Q: The target is a YhcH/YjgK/YiaL family protein from Bacteroidota: MILDSVDNIEFYKSFNADIYEGLQFIKNAPVDIALGEYPISANVKALVMEYETKIDNGFGYEAHKRVIDIQFPFIGKELVKYVTLDKLSAYTAYDEVKDVTFYRTTEPESEVVIGNGIYGIFFPIDAHAPQHCYSNMPEYIKKIVIKIKVT

The starting design is a 90-residue minibinder: RSVRDIVRDAVRDVRREYRGDRRDRDVRVVVRDGDDRYVADIRYRPRRGGDAVFFVNVYIIPNDDDDRPEPYTFTVRVENGRERIYENRR

The two are predicted to dock like this:
Amino acid sequence: MILDSVDNIEFYKSFNADIYEGLQFIKNAPVDIALGEYPISANVKALVMEYETKIDNGFGYEAHKRVIDIQFPFIGKELVKYVTLDKLSAYTAYDEVKDVTFYRTTEPESEVVIGNGIYGIFFPIDAHAPQHCYSNMPEYIKKIVIKIKVT
Amino acid sequence: RSVRDIVRDAVRDVRREYRGDRRDRDVRVVVRDGDDRYVADIRYRPRRGGDAVFFVNVYIIPNDDDDRPEPYTFTVRVENGRERIYENRR
Repeated sequence: MILDSVDNIEFYKSFNADIYEGLQFIKNAPVDIALGEYPISANVKALVMEYETKIDNGFGYEAHKRVIDIQFPFIGKELVKYVTLDKLSAYTAYDEVKDVTFYRTTEPESEVVIGNGIYGIFFPIDAHAPQHCYSNMPEYIKKIVIKIKVT
Repeated sequence: RSVRDIVRDAVRDVRREYRGDRRDRDVRVVVRDGDDRYVADIRYRPRRGGDAVFFVNVYIIPNDDDDRPEPYTFTVRVENGRERIYENRR
């Protein structure tokens, strides 16, 4: 998992071209970008979504088998819980269409905050639990999620 | 019937019940569809001019399997009398 600022995207130019392309989209997107799906390239697309944060997101952890996620709130901040997959118990079968499995844990968990110029990169081994309250108060989120194919 | 249809129907029930209400509401709707039960946790956020936003988490409750809630997240916007449903894809 990577946690970094949109001010540092040039660092990733030589790391992974598809990640860099996704980060460029985030940096250049207007704040009023419409909800929906945006093709960027053969391996890269953006999803623009909105929600309110919760004290408990209600679904636990998710991981994606076939994509890398870059998650960036344009509006608001959210707390994302993070645990490596080896610490988790799946409670759903892998969904081939949505490329998702859901997990729960009794293990200690790490917490990060994204938004206010900070993004997270979640690889297929990075189970993450988004949509949590940063401040114990529900907060409106408008978010870009970059989906990058790994296969 | 699809989970998207469940969400649309649950949101329409909330819209009808709270028509003209200008306060934020958190509403739980239980929907039966054959042998399946769905629970929709809906955060109703009314806006001016009859517009509104609904933040929806939907769970399927299997009859005898406590380990299998199916988590779906939607946003429903009502703008100028038009209803648009967005699934928050993962």

How does it sit on the target?

A: Every structure and binding outcome here is computed, with nothing measured in an experiment. The binder's strands meet an acidic target strand, where binder R43 and R45 form salt bridges with E52, and binder R77 forms one with E50. Binder F55 rests against this stretch and target Y140. Binder P71 and the terminal R90 reach target F59 and F102.

Q: What happens with F55Y/P69L, in the binder's third strand and a loop?

A: Predicted binding is much weaker. In the parent sequence, meaning the best design so far, F55 lies against target E50, Y51, E52 and Y140, while P69 only grazes target Y91 and T92. The variant cannot be placed reliably. The added hydroxyl may fit poorly, but either mutation could be responsible, and both are dropped.

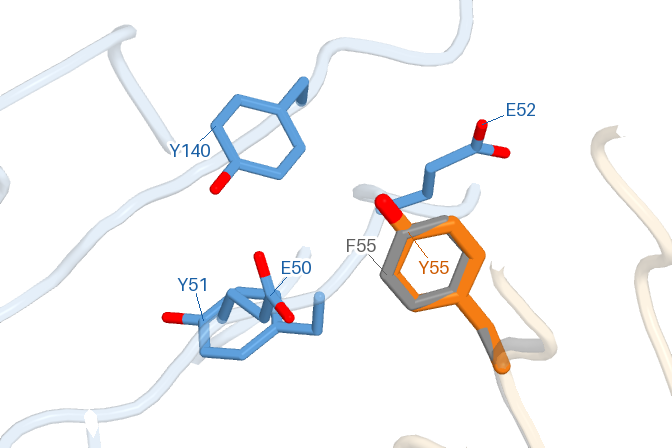
F55Y is overlaid on the parent's pose near target E50, Y51, E52 and Y140, with the old side chain gray, the new one orange and target residues blue. Here and below, any dashes link polar atoms that lie close in one sampled model; the text counts only contacts that most of the models share.

Q: What about P71L, in a binder loop?

A: It underperforms in silico and is not kept. Leucine touches target F59 and F102 just as proline does, and binder R68 gains contacts with target T92 and the backbone of target A90. The contacts do not explain the loss; proline's rigid ring may help shape the loop.

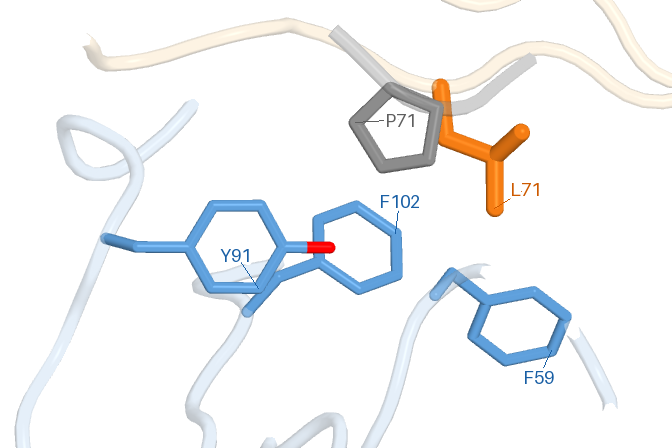
P71L is shown with target F59, Y91 and F102.

Q: How does R43Q, in the binder's second strand, fare?

A: It is predicted to strengthen binding and enters the parent sequence. Arginine forms a salt bridge with target E52 but also sits near the positive target K54. Neutral glutamine hydrogen-bonds to both, so relief from repulsion probably outweighs the lost salt bridge.

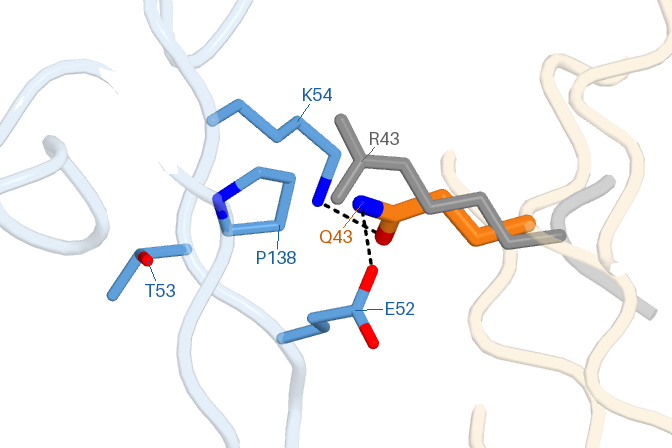
R43Q appears beside target E52, T53 and K54.

Q: With Q43 in place, what does R45E/E87D do in the second and fifth strands?

A: It underperforms badly in silico, and neither mutation stays. Binder R45 pairs with target E52, and binder E87 with target K98, whereas the variant has no dependable placement. Glutamate would face another negative charge, and the shorter aspartate might not reach the lysine, but the effects cannot be separated.

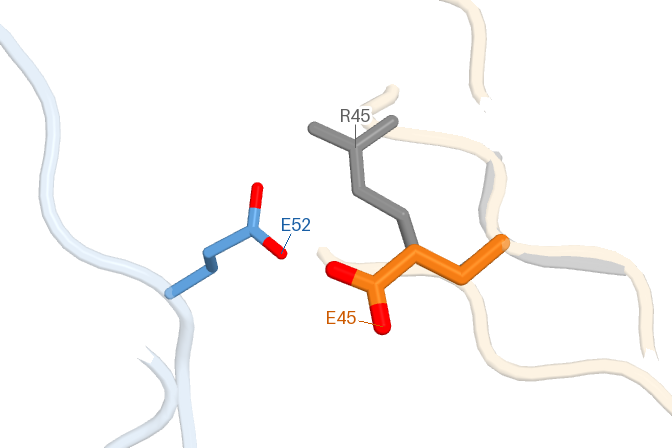
R45E is overlaid on the parent's pose beside target E52.

Q: And R45K/F55D, in the second and third strands?

A: Predicted binding is far weaker, so the parent sequence stands. No trustworthy complex emerges. Lysine preserves the charge facing target E52, while aspartate replaces an aromatic ring with an acid near target E50 and E52. That makes F55D the likelier cause on chemical grounds, though this step does not isolate it.

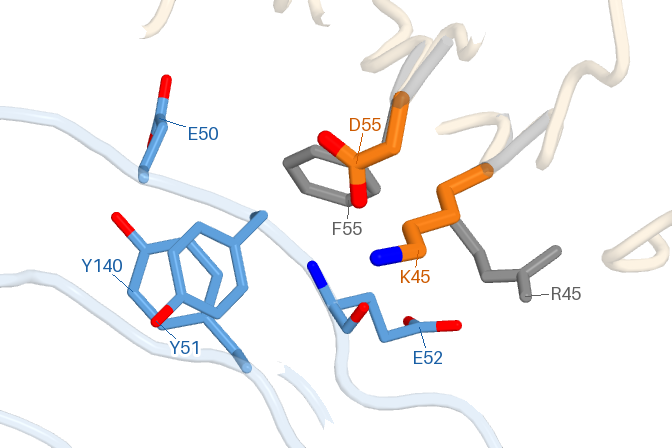
R45K/F55D is overlaid on the parent's pose with target E50, Y51, E52 and Y140.

Q: What comes of T75S, in the fourth strand?

A: It outperforms the parent sequence in silico and is carried forward. Threonine hydrogen-bonds to the backbone of target E50, and serine still touches and hydrogen-bonds to that residue. Binder R89 gains contact with target L47, while binder Q43 loses its bond to target K54. Removing a methyl group may let the strands settle differently.

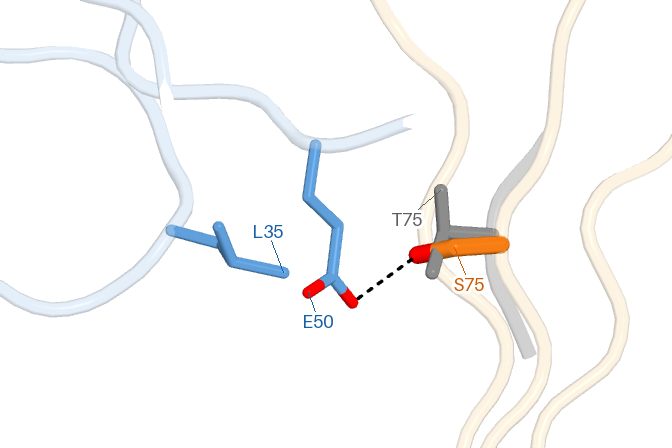
T75S is shown with target L35 and E50.

Q: How does P71L do alongside Q43 and S75?

A: It is predicted to weaken binding, so proline stays. Leucine keeps contact with target F59 but loses F102. Binder E70 also loses target D95 and its salt bridge with K98, and binder N57 parts from target F59, suggesting a disturbance beyond the mutated site.

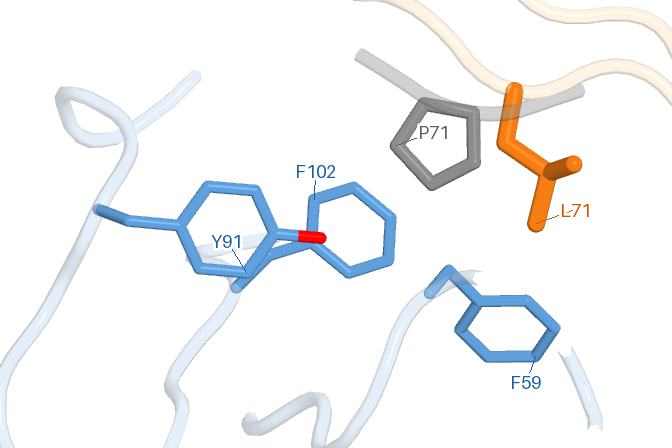
P71L appears near target F59, Y91 and F102.

Q: What about Q43L/R90F, in the second strand and at the binder's C-terminus?

A: Predicted binding is stronger, and both mutations join the parent sequence. R90 touches target F59 and F102 and forms a salt bridge with E62. F90 instead nestles among target M49, Y51, F59 and P130, and its backbone hydrogen-bonds to target H64 and H128 as well as the existing partner, K147.

L43 still touches target E52 but gives up glutamine's hydrogen bonds. Binder S75 and N57 lose contact with target E50 and F59, respectively. Seating a ring among nonpolar side chains plausibly pays for these losses, although the mutations arrive together and neither can take sole credit.

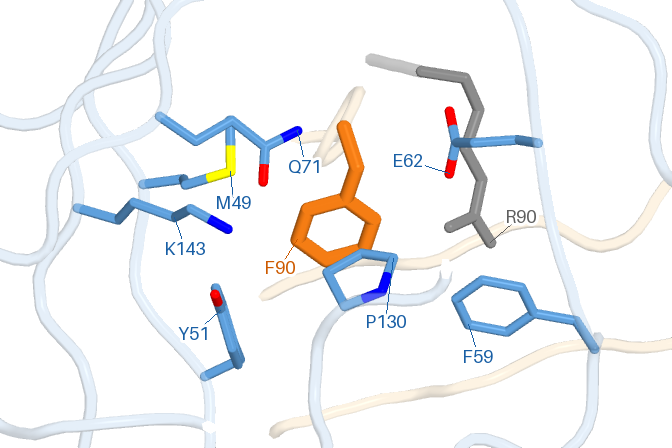
R90F is shown with the old binder overlaid on the new pose, near target M49, Y51, F59, E62 and P130.

Q: And P71L, now that the binder carries L43 and F90?

A: The variant underperforms in silico and is set aside. Leucine retains target F59 and F102, adds Y91, and makes a backbone hydrogen bond to target K98. Further contacts appear elsewhere, so the contacts alone do not account for the result. A need for proline's stiffness would fit all three backgrounds.

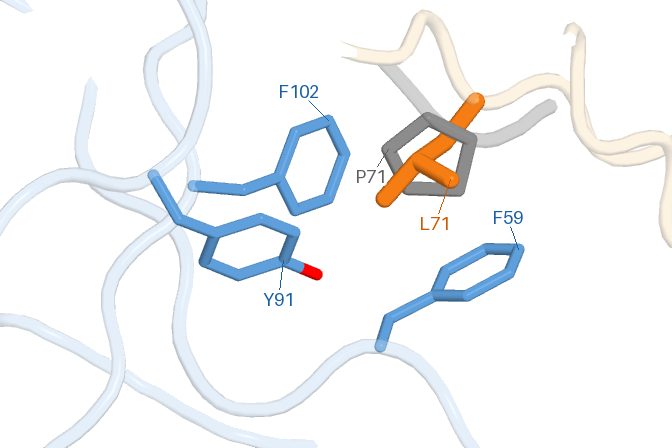
P71L is drawn with target F59, Y91 and F102.

Q: What does F90L do at the binder's terminus?

A: It is predicted to weaken binding greatly, and F90 is retained. Leucine lies against target F59 and F102, losing M49, Y51 and P130 along with the backbone bonds to H64 and H128. Binder S75 regains target E50, which does not compensate. Being hydrophobic appears insufficient here; the ring's size and flat shape probably matter.

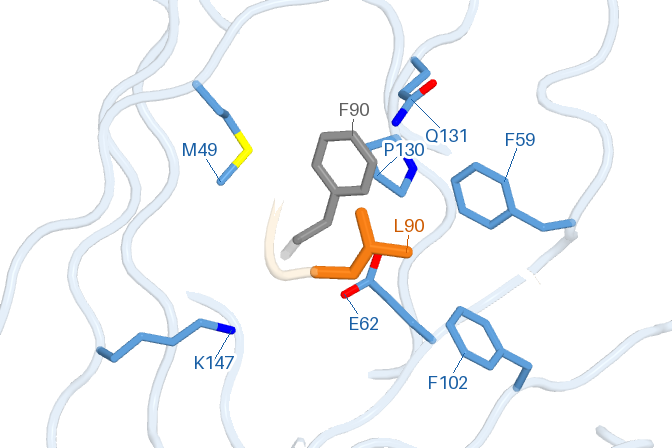
F90L is shown among target M49, F59, F102, P130 and K147.

Q: How about R68M, in a binder loop?

A: Predicted binding is much weaker, so arginine stays. R68 only brushes target Y91 and T92, yet the methionine variant cannot be positioned with confidence. Such light contact does not explain the effect. The positive charge might support its own loop, which follows a run of aspartates.

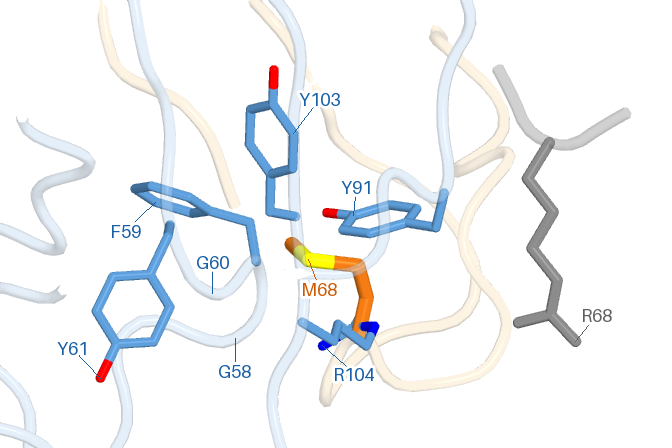
R68M is overlaid on the parent's pose near target F59, Y61, Y91 and R104.

Q: What is the outcome of F90K?

A: It underperforms by a wide margin in silico and is discarded. Lysine touches target E62 but keeps none of phenylalanine's contacts, and the binder shifts. Binder N57, Y59 and P71 lose contacts with target N57, G58 and F102, respectively. A flexible, charged chain seems unable to anchor the terminus as the ring does.

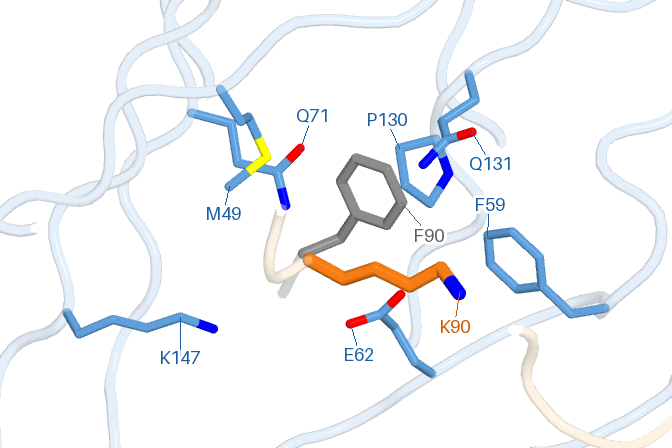
F90K appears with target M49, F59, E62 and P130.

Q: And D41P, in the binder's second strand?

A: Predicted binding is weaker, leaving the parent sequence unchanged. Aspartate makes glancing contact with target K54, and proline has no consistent partner. The mutation may remove a mild charge attraction or distort the strand, since proline lacks the backbone hydrogen used in strand pairing.

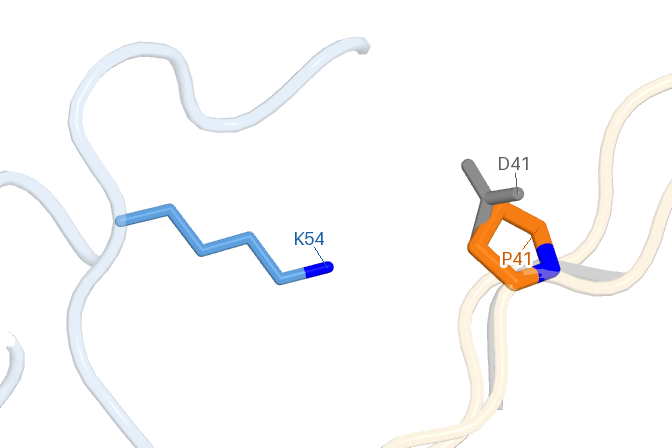
D41P is shown beside target K54.

Q: What happens with D35R/P69I, both in binder loops?

A: Predicted binding is about the same, and the pair is not adopted. Position 35 has no lasting target contact with either side chain. P69 skims target T92, and isoleucine reaches Y91 and R104 as well, but only lightly. Both positions seem peripheral.

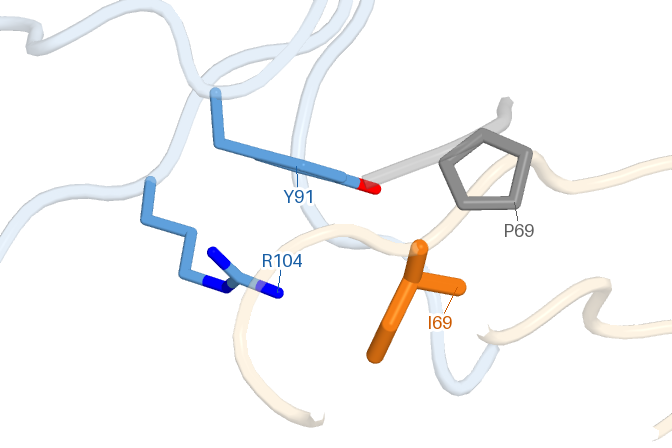
P69I is shown near target Y91 and R104, with the old binder overlaid on the new pose.

Q: How does P71L/T73S fare in the binder?

A: The pair is predicted to weaken binding sharply and is dropped. In the parent sequence, P71 rests on target F59 and F102, and T73 grazes target F59 and Q131. Neither replacement holds a steady contact, the binder moves, and binder N57 loses its bond to the backbone of target N57. T73S may compound the cost of P71L, but its effect alone is unknown.

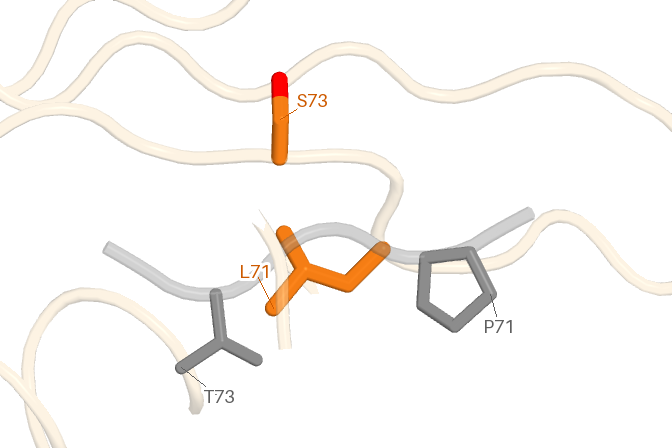
P71L/T73S is shown with the old binder overlaid on the new pose and no target residue close enough to draw.

Q: What does F90Y do?

A: Predicted binding is far weaker, so phenylalanine remains. Tyrosine lies against target F59, E62 and F102, giving up M49, Y51 and P130, and its backbone keeps only the bond to target K147. The hydroxyl probably makes the ring too long or too polar for phenylalanine's niche.

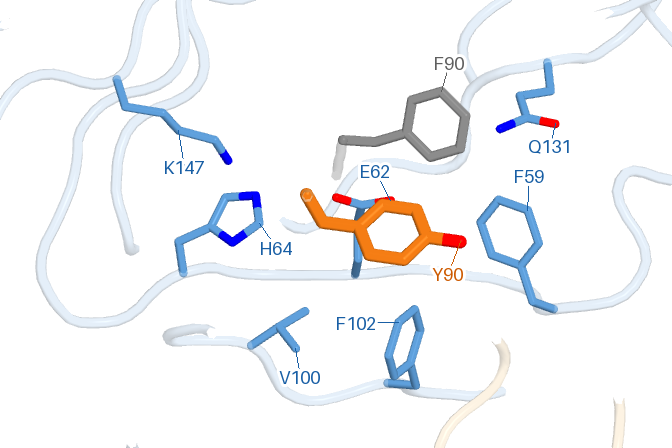
F90Y appears among target F59, E62, H64, F102 and K147.

Q: And R77H, in the binder's fourth strand?

A: It underperforms severely in silico and is not kept. R77 forms a salt bridge with target E50, while the variant yields no reliable arrangement. Histidine is shorter and mostly uncharged at neutral pH, so it probably cannot sustain that pairing.

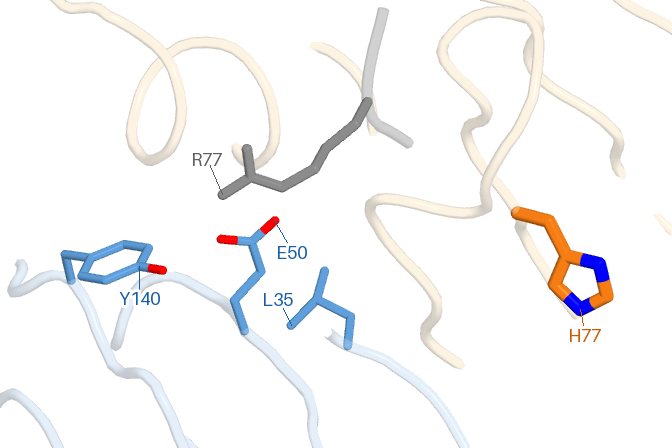
R77H is overlaid on the parent's pose near target L35, E50 and Y140.

Q: Which design comes out best overall?

A: The one carrying R43L/T75S/R90F, which has a confidently modelled interface and much stronger predicted binding than the start. Its sequence is: RSVRDIVRDAVRDVRREYRGDRRDRDVRVVVRDGDDRYVADILYRPRRGGDAVFFVNVYIIPNDDDDRPEPYTFSVRVENGRERIYENRF

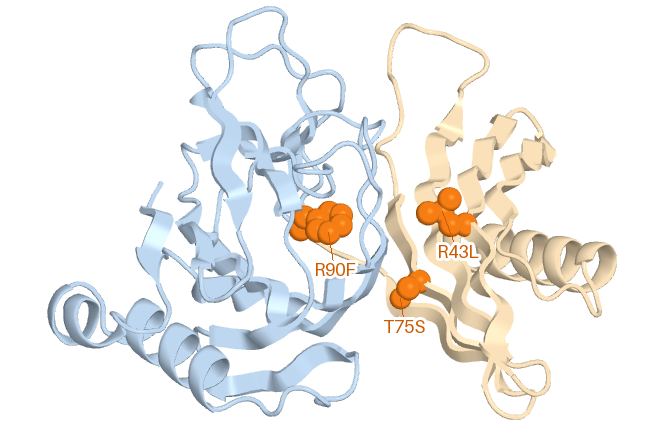
The whole final complex shows the target in pale blue and the binder in pale orange, with side chains that differ from the start as orange spheres.

Q: What does this target want from a binder?

A: The predictions favor phenylalanine at binder position 90, with its ring among target M49, Y51, F59 and P130 and its backbone bonded to H64, H128 and K147. They also favor binder P71 against target F59 and F102, binder R77 opposite target E50, and binder R68, for less evident reasons. Binder R45 and F55 appear to supply useful positive charge and aromatic surface along the acidic strand, and binder E87 pairs with target K98, though these three change only in paired mutations. A neutral residue suits binder position 43, near target K54, and serine is preferred to threonine at 75.

The predictions argue against leucine, lysine or tyrosine at 90, leucine at 71, histidine at 77, methionine at 68 and proline at 41, and probably against any acidic side chain facing target E50 or E52.